# Tuning a nanobody against a Rubrivirga PIN-like protein

The target is a DUF5615 family PIN-like protein from Rubrivirga, possibly a single domain of it: MRVLLDENVPRKLKREFSSEHEVVTVQEHGWSGVLNGELLRAADAEFEAFVTLDRGIEYQQDRSRLTLRVVIIRAFSDKLEDLVPLAPSVQVALARLAPGGLAHVSG

The starting binder is a 113-residue nanobody: QVQLQESGGGLVQPGGSLRLSCAASGTSDIIFYIGWYRQAPGKERELVASILSSGATRYAESVEGRFTISRDNVKNTLYLQMNSLKPEDTAMYYCRDFLENSWGQGTQVTVSS

Predicted complex (target, then binder):
């Protein structure tokens, strides 16, 4: 699955995804600083999933026309050590989500 | 349906400049996400540059600093200013609307002495 990691996700989290996924960060894709509404629309054209720490996306963004899957990580902190244990759950969520679906993953 | 028409290709010497245009028709809406691809003989089509309606841009590493993508939202037209052209830039250049997955027919750029 082609997966985009939001700017707030540490890039080292990429290491925790199985090789079947093509994982790219917002920064690597050249979209640093792009606002959420525009970011989701652009990502829908090139990616199958978007992974973020921003809990506001669920309520602040209109995703009704998008097929992009969204996974919101609800960790104790934004530090890599708190995110790595959740990576298996993120990948399970990606496998279970229908197009346009949203899931929360918490520790 | 969005229809894309490229123009501005041609034969140019190394170090020269060209400006490509891509006119969009079949829609009154501003194209949200649009860009340029190129394909050299025997190679895969590759992204050259892209631009969001907000003005956010992305460039292939091989063209950064030499090429500039821009857009005119009133005319619904995309541009690629190509400076310091090299023989390696020789390719068919295509315009793409990312959301509609629409392509133009291409315009040939040939850089040769």
């Amino acid at each position: 699955m082609r997966v985009l990691l939001d700017e707030n996700v540490p890039r080292k989290l990429k290491r925790e995804f199985s090789s079947e996924h093509e994982v790219v960060t917002v920064q690597e894709h050249g979209w640093s600083g792009v606002l959420n509404g525009e970011l989701l629309r652009a990502a829908d054209a090139e990616f199958e999933a978007f992974v973020t720490l921003d809990r506001g996306i669920e309520y602040q963004q209109d995703r009704s026309r998008l097929t992009l899957r969204v996974v919101i990580i609800r960790a104790f902190s934004d530090k890599l050590e708190d995110l790595v244990p959740l990576a298996p759950s993120v990948q399970v969520a990606l496998a279970r989500l229908a197009p346009g679906g949203l899931a929360h993953v918490s520790g | 349906q969005v229809q894309l028409q490229e123009s501005g290709g041609g034969l140019v010497q190394p170090g020269g400049s060209l400006r490509l245009s891509c006119a969009a028709s079949g829609t009154s809406d501003i194209i949200f996400y649009i860009g340029w691809y190129r394909q050299a003989p025997g190679k895969e089509r590759e992204l050259v540059a892209s631009i969001l309606s907000s003005g956010a841009t992305r460039y292939a590493e091989s063209v950064e600093g030499r090429f500039t993508i821009s857009r005119d939202n009133v005319k619904n037209t995309l541009y690629l200013q190509m400076n310091s052209l090299k023989p390696e830039d020789t390719a068919m250049y295509y315009c793409r609307d990312f959301l509609e997955n629409s392509w133009g027919q291409g315009t040939q750029v040939t850089v040769s002495s």

The site combines helical target residues (Glu28, His29, Glu38, Arg41, Ala42, Ala45 and Glu46) with loop residues Gly30, Trp31 and Val34. Numbering is sequential along each chain and follows no antibody scheme.

All structures here, and all judgments of whether binding rises, falls or holds, are computed rather than measured. Each design modifies the best one so far, called the working design.

## Design 1: F32E and Y33N

Problem: In the binder's CDR1 loop, Phe32 rests against target Glu38, Arg41 and Ala42. Its neighbor Tyr33 contacts target Trp31 and Ala42 and hydrogen-bonds to Glu46. Does the F32E/Y33N variant hold the target more tightly?

Solution: Seemingly not; its predicted grip loosens, and it has no reliable placement on the target. Losing both rings probably costs packing, and the new glutamate may repel target Glu38.

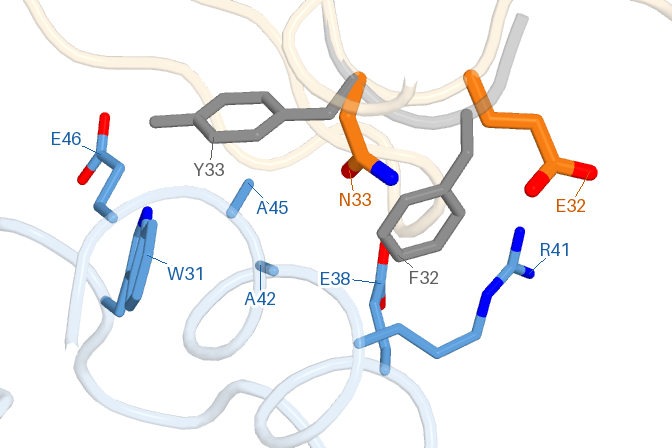
F32E and Y33N overlaid on the earlier pose near target Trp31, Glu38, Arg41 and Glu46, with old side chains gray, new ones orange and target residues blue. Only one of the repeated predictions is pictured each time, with dashes for its possible hydrogen bonds; the text follows the consensus of the predictions, so the two can differ.

## Design 2: Y33V and A56S

Problem: Binder Tyr33 spans target Trp31, Ala42 and Glu46, while Ala56 in CDR2 just grazes target Val34. Do Y33V and A56S improve binding?

Solution: No, the prediction is a regression, with an uncertain pose. Valine lacks tyrosine's reach and the hydroxyl suited to Glu46, though A56S could share the blame.

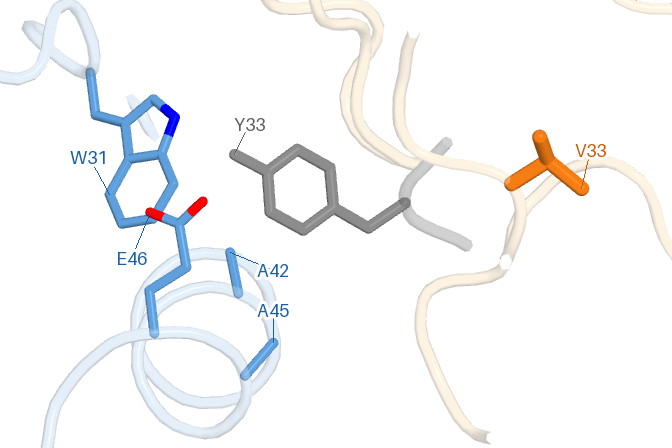
Y33V overlaid on the earlier pose beside target Trp31, Ala42, Ala45 and Glu46.

## Design 3: L52H and R58T

Problem: In CDR2, binder Leu52 sits against target Val34, Glu38 and Ala42, and Arg58 hydrogen-bonds to target His29. Do L52H and R58T leave binding intact?

Solution: No, they impair predicted binding, and no dependable pose emerges. Histidine is polar for a largely greasy patch, and threonine may fall short of His29. Either could be responsible.

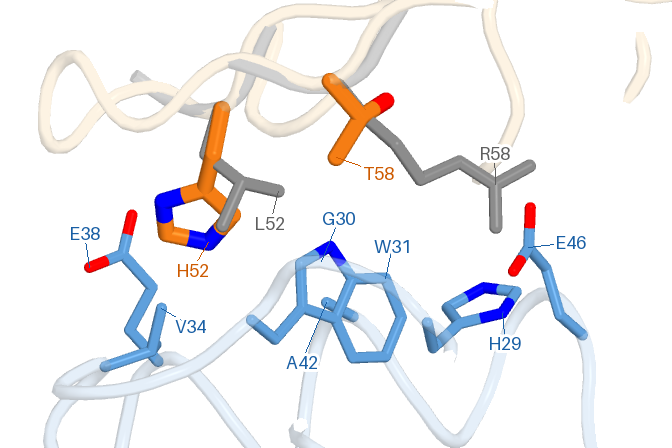
L52H and R58T overlaid on the earlier pose near target His29, Trp31, Val34, Glu38 and Ala42.

## Design 4: F32V and L52V

Problem: Binder Phe32 and Leu52 both touch target Glu38 and Ala42, with Phe32 also meeting Arg41 and Leu52 meeting Val34. Is the F32V/L52V version a better binder than the working design?

Solution: No, it is expected to be poorer, and its position is unresolved. Both side chains remain hydrophobic, but shrinking them together may leave their shared patch underfilled.

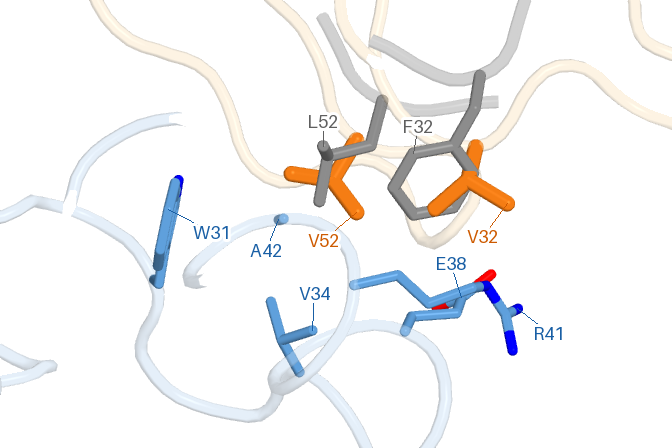
F32V and L52V with target Trp31, Val34, Glu38, Arg41 and Ala42.

## Design 5: F32Y and Y33H

Problem: F32Y adds a hydroxyl to the binder ring beside target Glu38 and Arg41. Y33H shrinks the ring that touches Trp31 and bonds to Glu46. Does this variant grip more tightly?

Solution: Seemingly not; the modelled hold weakens, leaving no trustworthy pose. Histidine can donate a hydrogen bond but may be too short here, or the added hydroxyl may fit badly.

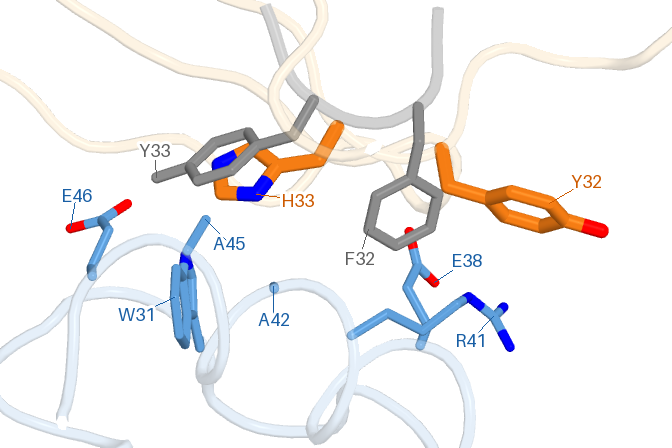
F32Y and Y33H with target Trp31, Glu38, Arg41, Ala42 and Glu46.

## Design 6: F32Y and Y33F

Problem: F32Y with Y33F moves a hydroxyl from binder position 33, facing target Glu46, to position 32, beside Glu38 and Arg41. Is this an improvement?

Solution: No, computed binding regresses and the placement is unclear. Phenylalanine keeps the ring but cannot make the side-chain bond to Glu46, a plausible cost. F32Y, shared with the previous design, remains a suspect too.

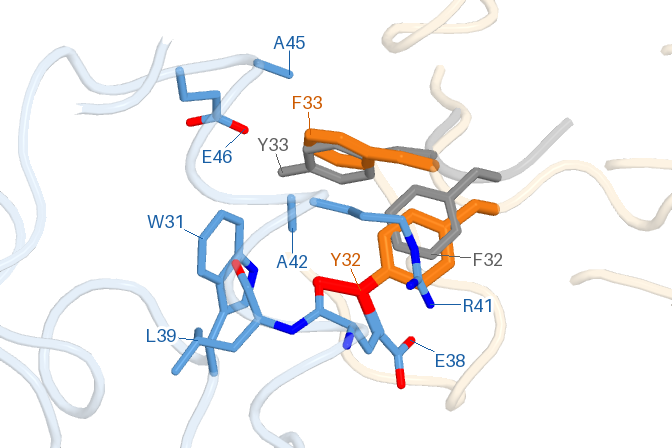
F32Y and Y33F with target Trp31, Glu38, Arg41, Ala42 and Glu46.

## Design 7: L52Y and S54K

Problem: Binder Leu52 lies against target Val34, Glu38 and Ala42, while Ser54 hydrogen-bonds to Glu38 through both backbone and side chain. Does binding survive L52Y and S54K intact?

Solution: No, it is predicted to suffer, and the binder finds no settled position. Lysine complements glutamate's charge but may not reproduce serine's short-range bond, and tyrosine may crowd leucine's space.

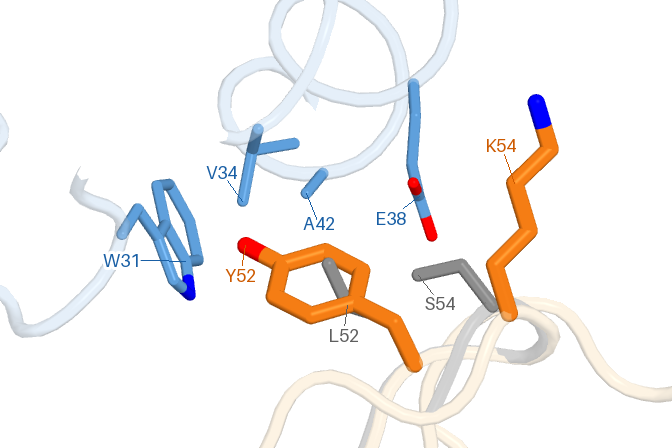
L52Y and S54K overlaid on the earlier pose beside target Trp31, Val34, Glu38 and Ala42.

## Design 8: F32V and F98V

Problem: Binder Phe32 touches target Glu38, Arg41 and Ala42, and Phe98 in CDR3 leans on target Glu46. Does the F32V/F98V version outperform the working design?

Solution: Yes, it is the better predicted binder and becomes the working design. Val32 keeps Glu38 and Arg41 but loses Ala42, and Val98 only brushes Ala45. Binder Arg58 gains a hydrogen bond to the backbone of target His29.

Shedding two bulky rings may let the nanobody seat better, though neither substitution can be credited alone. Since F32V also appeared in design 4, suspicion there shifts toward L52V or the pairing.

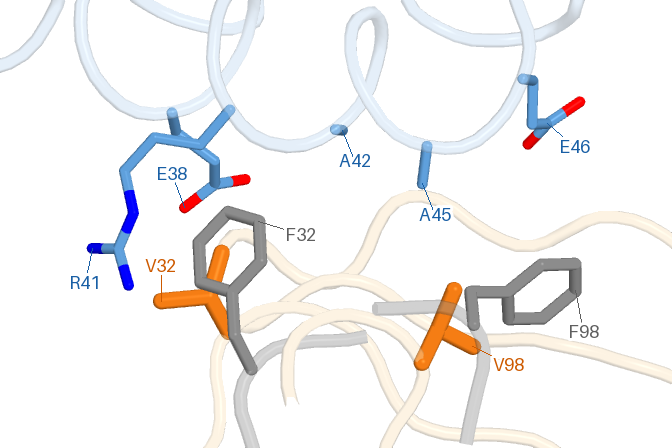
F32V and F98V with target Glu38, Arg41, Ala42, Ala45 and Glu46.

## Design 9: Y33T and L52I

Problem: Binder Tyr33 now touches target Trp31, Ala42 and Ala45 and still bonds to Glu46. Leu52 meets Trp31, Val34, Glu38 and Ala42. Does the Y33T/L52I variant hold on more tightly?

Solution: Seemingly not; its predicted grip loosens sharply, with no credible pose. Threonine's hydroxyl probably cannot reach as far as tyrosine's, and isoleucine's earlier branch may disturb the packing.

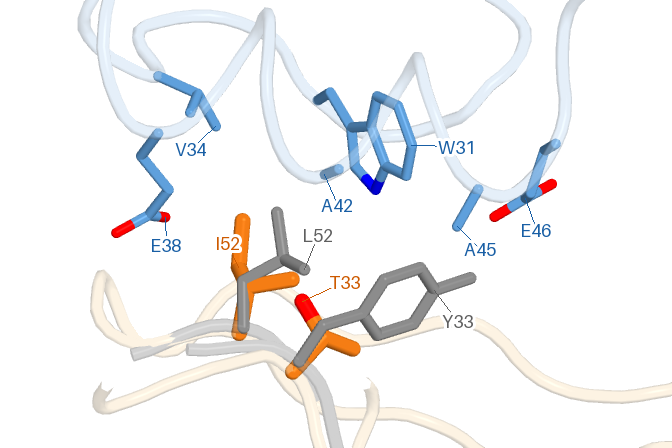
Y33T and L52I overlaid on the earlier pose near target Trp31, Val34, Glu38, Ala42 and Glu46.

## Design 10: R58N

Problem: Binder Arg58 lies against target His29 and hydrogen-bonds to both its side chain and its backbone. Does R58N improve binding?

Solution: No, the prediction is a large regression, and the pose becomes uncertain. Asparagine can form hydrogen bonds, but it is uncharged and probably too short to replace arginine's.

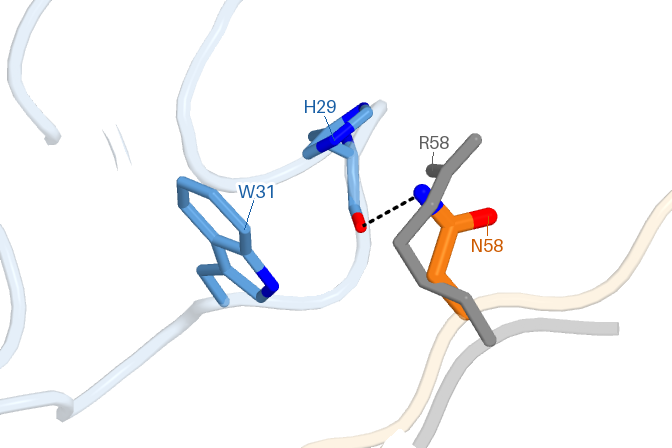
R58N with target His29 and Trp31.

## Design 11: R58A

Problem: R58A trims the binder side chain that bonds to target His29 down to a methyl group. Is binding left intact?

Solution: No, modelled binding is badly impaired, with no reliable placement. Alanine is unlikely to clash, so the loss suggests that arginine actively contributes.

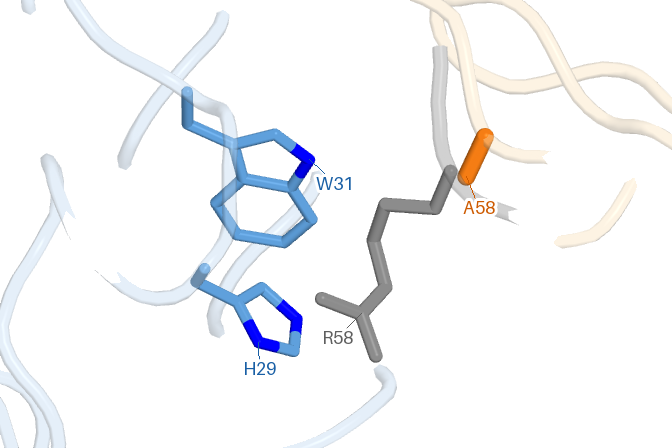
R58A with target His29 and Trp31.

## Design 12: R58V

Problem: R58V puts a compact, branched hydrophobe where binder Arg58 meets target His29. Does that make a better binder?

Solution: No, it is expected to be far poorer, and its position is unresolved. Valine's modest packing surface apparently cannot replace arginine's reach and hydrogen bonds.

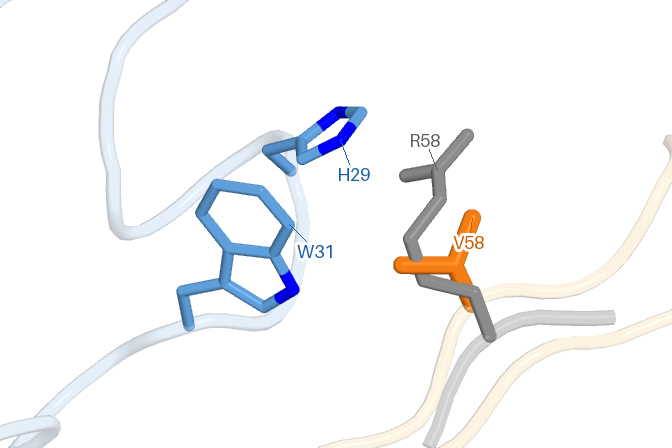
R58V with target His29 and Trp31.

## Design 13: S53H

Problem: In the working design, CDR2 residue Ser53 hydrogen-bonds to target Glu38. Does the S53H variant hold the target more tightly?

Solution: Seemingly yes; predicted binding improves, and S53H is carried forward. His53 gives up the hydrogen bond and makes only glancing contact with Glu38, so the contacts do not explain the gain. The serine's bond appears dispensable.

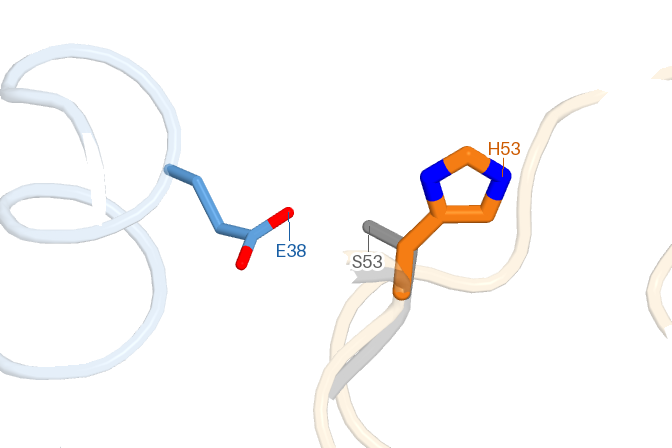
S53H with target Glu38.

## Design 14: A56S and E100D

Problem: Binder Ala56 now rests on target Trp31, while Glu100 in CDR3 has no lasting contact with the target. Are A56S and E100D an improvement?

Solution: No, computed binding falls steeply. Ser56 merely skims target Gly30, Trp31, Ser32 and Val34, and Asp100 makes no stable contact either. A polar hydroxyl may suit the tryptophan less well than alanine's methyl, although E100D could act indirectly through its loop.

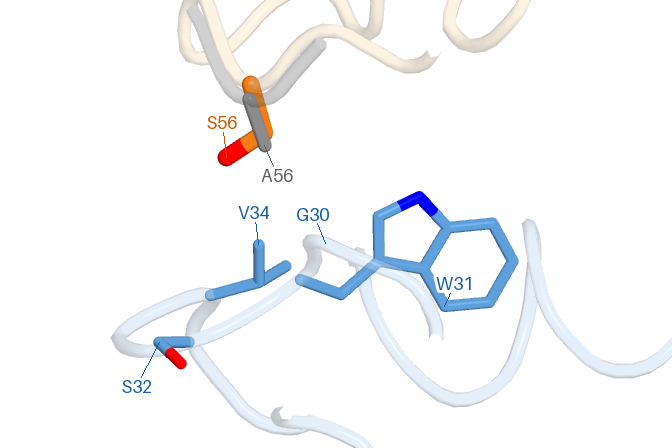
A56S with target Gly30, Trp31, Ser32 and Val34.

## Design 15: R58L

Problem: R58L offers a larger hydrophobe than valine in place of binder Arg58, the partner of target His29. Does it preserve binding?

Solution: No, predicted binding drops heavily, without a dependable pose. Like the other replacements here, leucine lacks the long, charged, hydrogen-bonding side chain this spot seems to need.

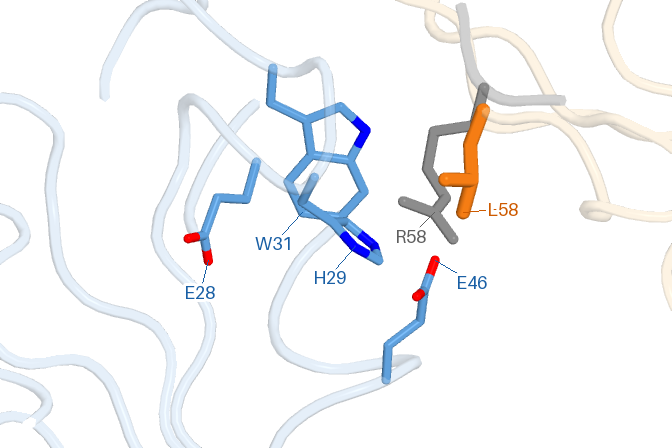
R58L with target Glu28, His29, Trp31 and Glu46.

## Design 16: S54D

Problem: Binder Ser54 uses its backbone and hydroxyl to hydrogen-bond to target Glu38. Is the S54D version better than the working design?

Solution: No, it is a much poorer predicted binder, with no convincing placement. Aspartate replaces a hydrogen-bond donor with a negative charge that probably repels Glu38. Lysine also lost in design 7, albeit alongside L52Y, so serine's size and hydroxyl may matter as well.

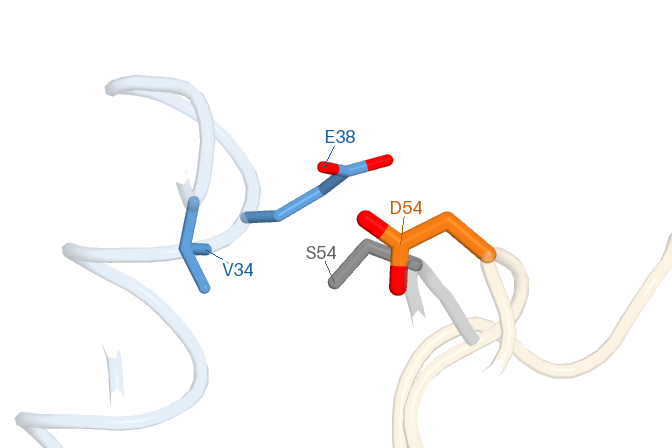
S54D with target Val34 and Glu38.

## Design 17: I34L and L99I

Problem: Binder Ile34 in CDR1 has no consistent target contact, while Leu99 in CDR3 lies against target Arg41. Does the I34L/L99I variant grip more tightly?

Solution: Seemingly yes; the modelled hold strengthens, and both substitutions are kept. Ile99 still meets Arg41 and Leu34 stays out of steady contact, so the contacts offer no explanation. Either change in branching might subtly adjust a loop.

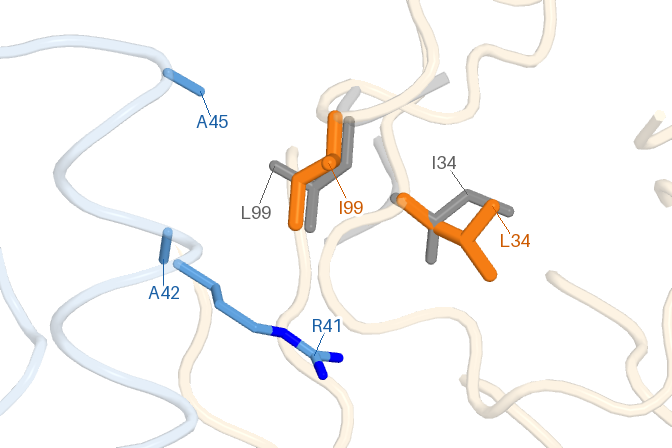
I34L and L99I with target Arg41, Ala42 and Ala45.

## The final design

Design 17 is the best overall, carrying F32V, I34L, S53H, F98V and L99I. It is predicted to bind far better than the starting nanobody, and its interface is modelled with confidence.

Its sequence is: QVQLQESGGGLVQPGGSLRLSCAASGTSDIIVYLGWYRQAPGKERELVASILHSGATRYAESVEGRFTISRDNVKNTLYLQMNSLKPEDTAMYYCRDVIENSWGQGTQVTVSS

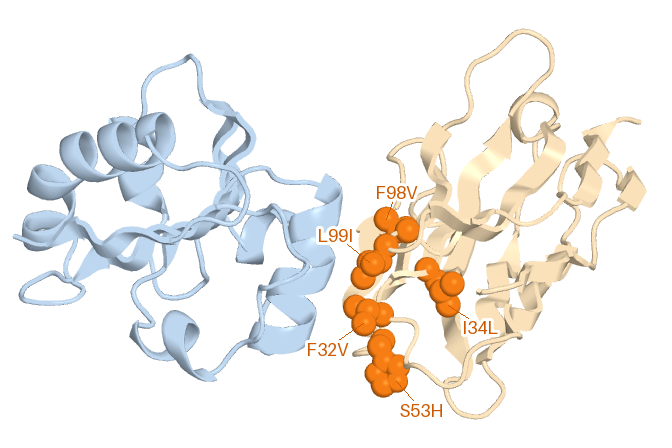
The final complex, with the target pale blue, the binder pale orange and side chains that differ from the start shown as orange spheres.

## What this target wants from a binder

The predictions favor keeping two polar anchors in CDR2: arginine at binder position 58, bonding to target His29, and serine at 54, bonding to target Glu38. Single substitutions support both. Avoid shorter, uncharged residues at 58 and a negative charge at 54.

They also favor tyrosine at binder position 33, with its ring against target Trp31, Ala42 and Ala45 and its hydroxyl toward Glu46. Leucine at 52 suits the patch of target Trp31, Val34, Glu38 and Ala42, and alanine at 56 appears preferable to serine beside Trp31. Every replacement at these positions lost, but always alongside another substitution, so the evidence is less direct.

Elsewhere, the predictions favor modest hydrophobes: valines at binder positions 32 and 98 in place of the two phenylalanines, and isoleucine at 99 against target Arg41, together with leucine at 34. Histidine is preferred to serine at 53. The gains come from changes around the anchors, with the hydrogen bonds to His29, Glu38 and Glu46 from Arg58, Ser54 and Tyr33 left in place.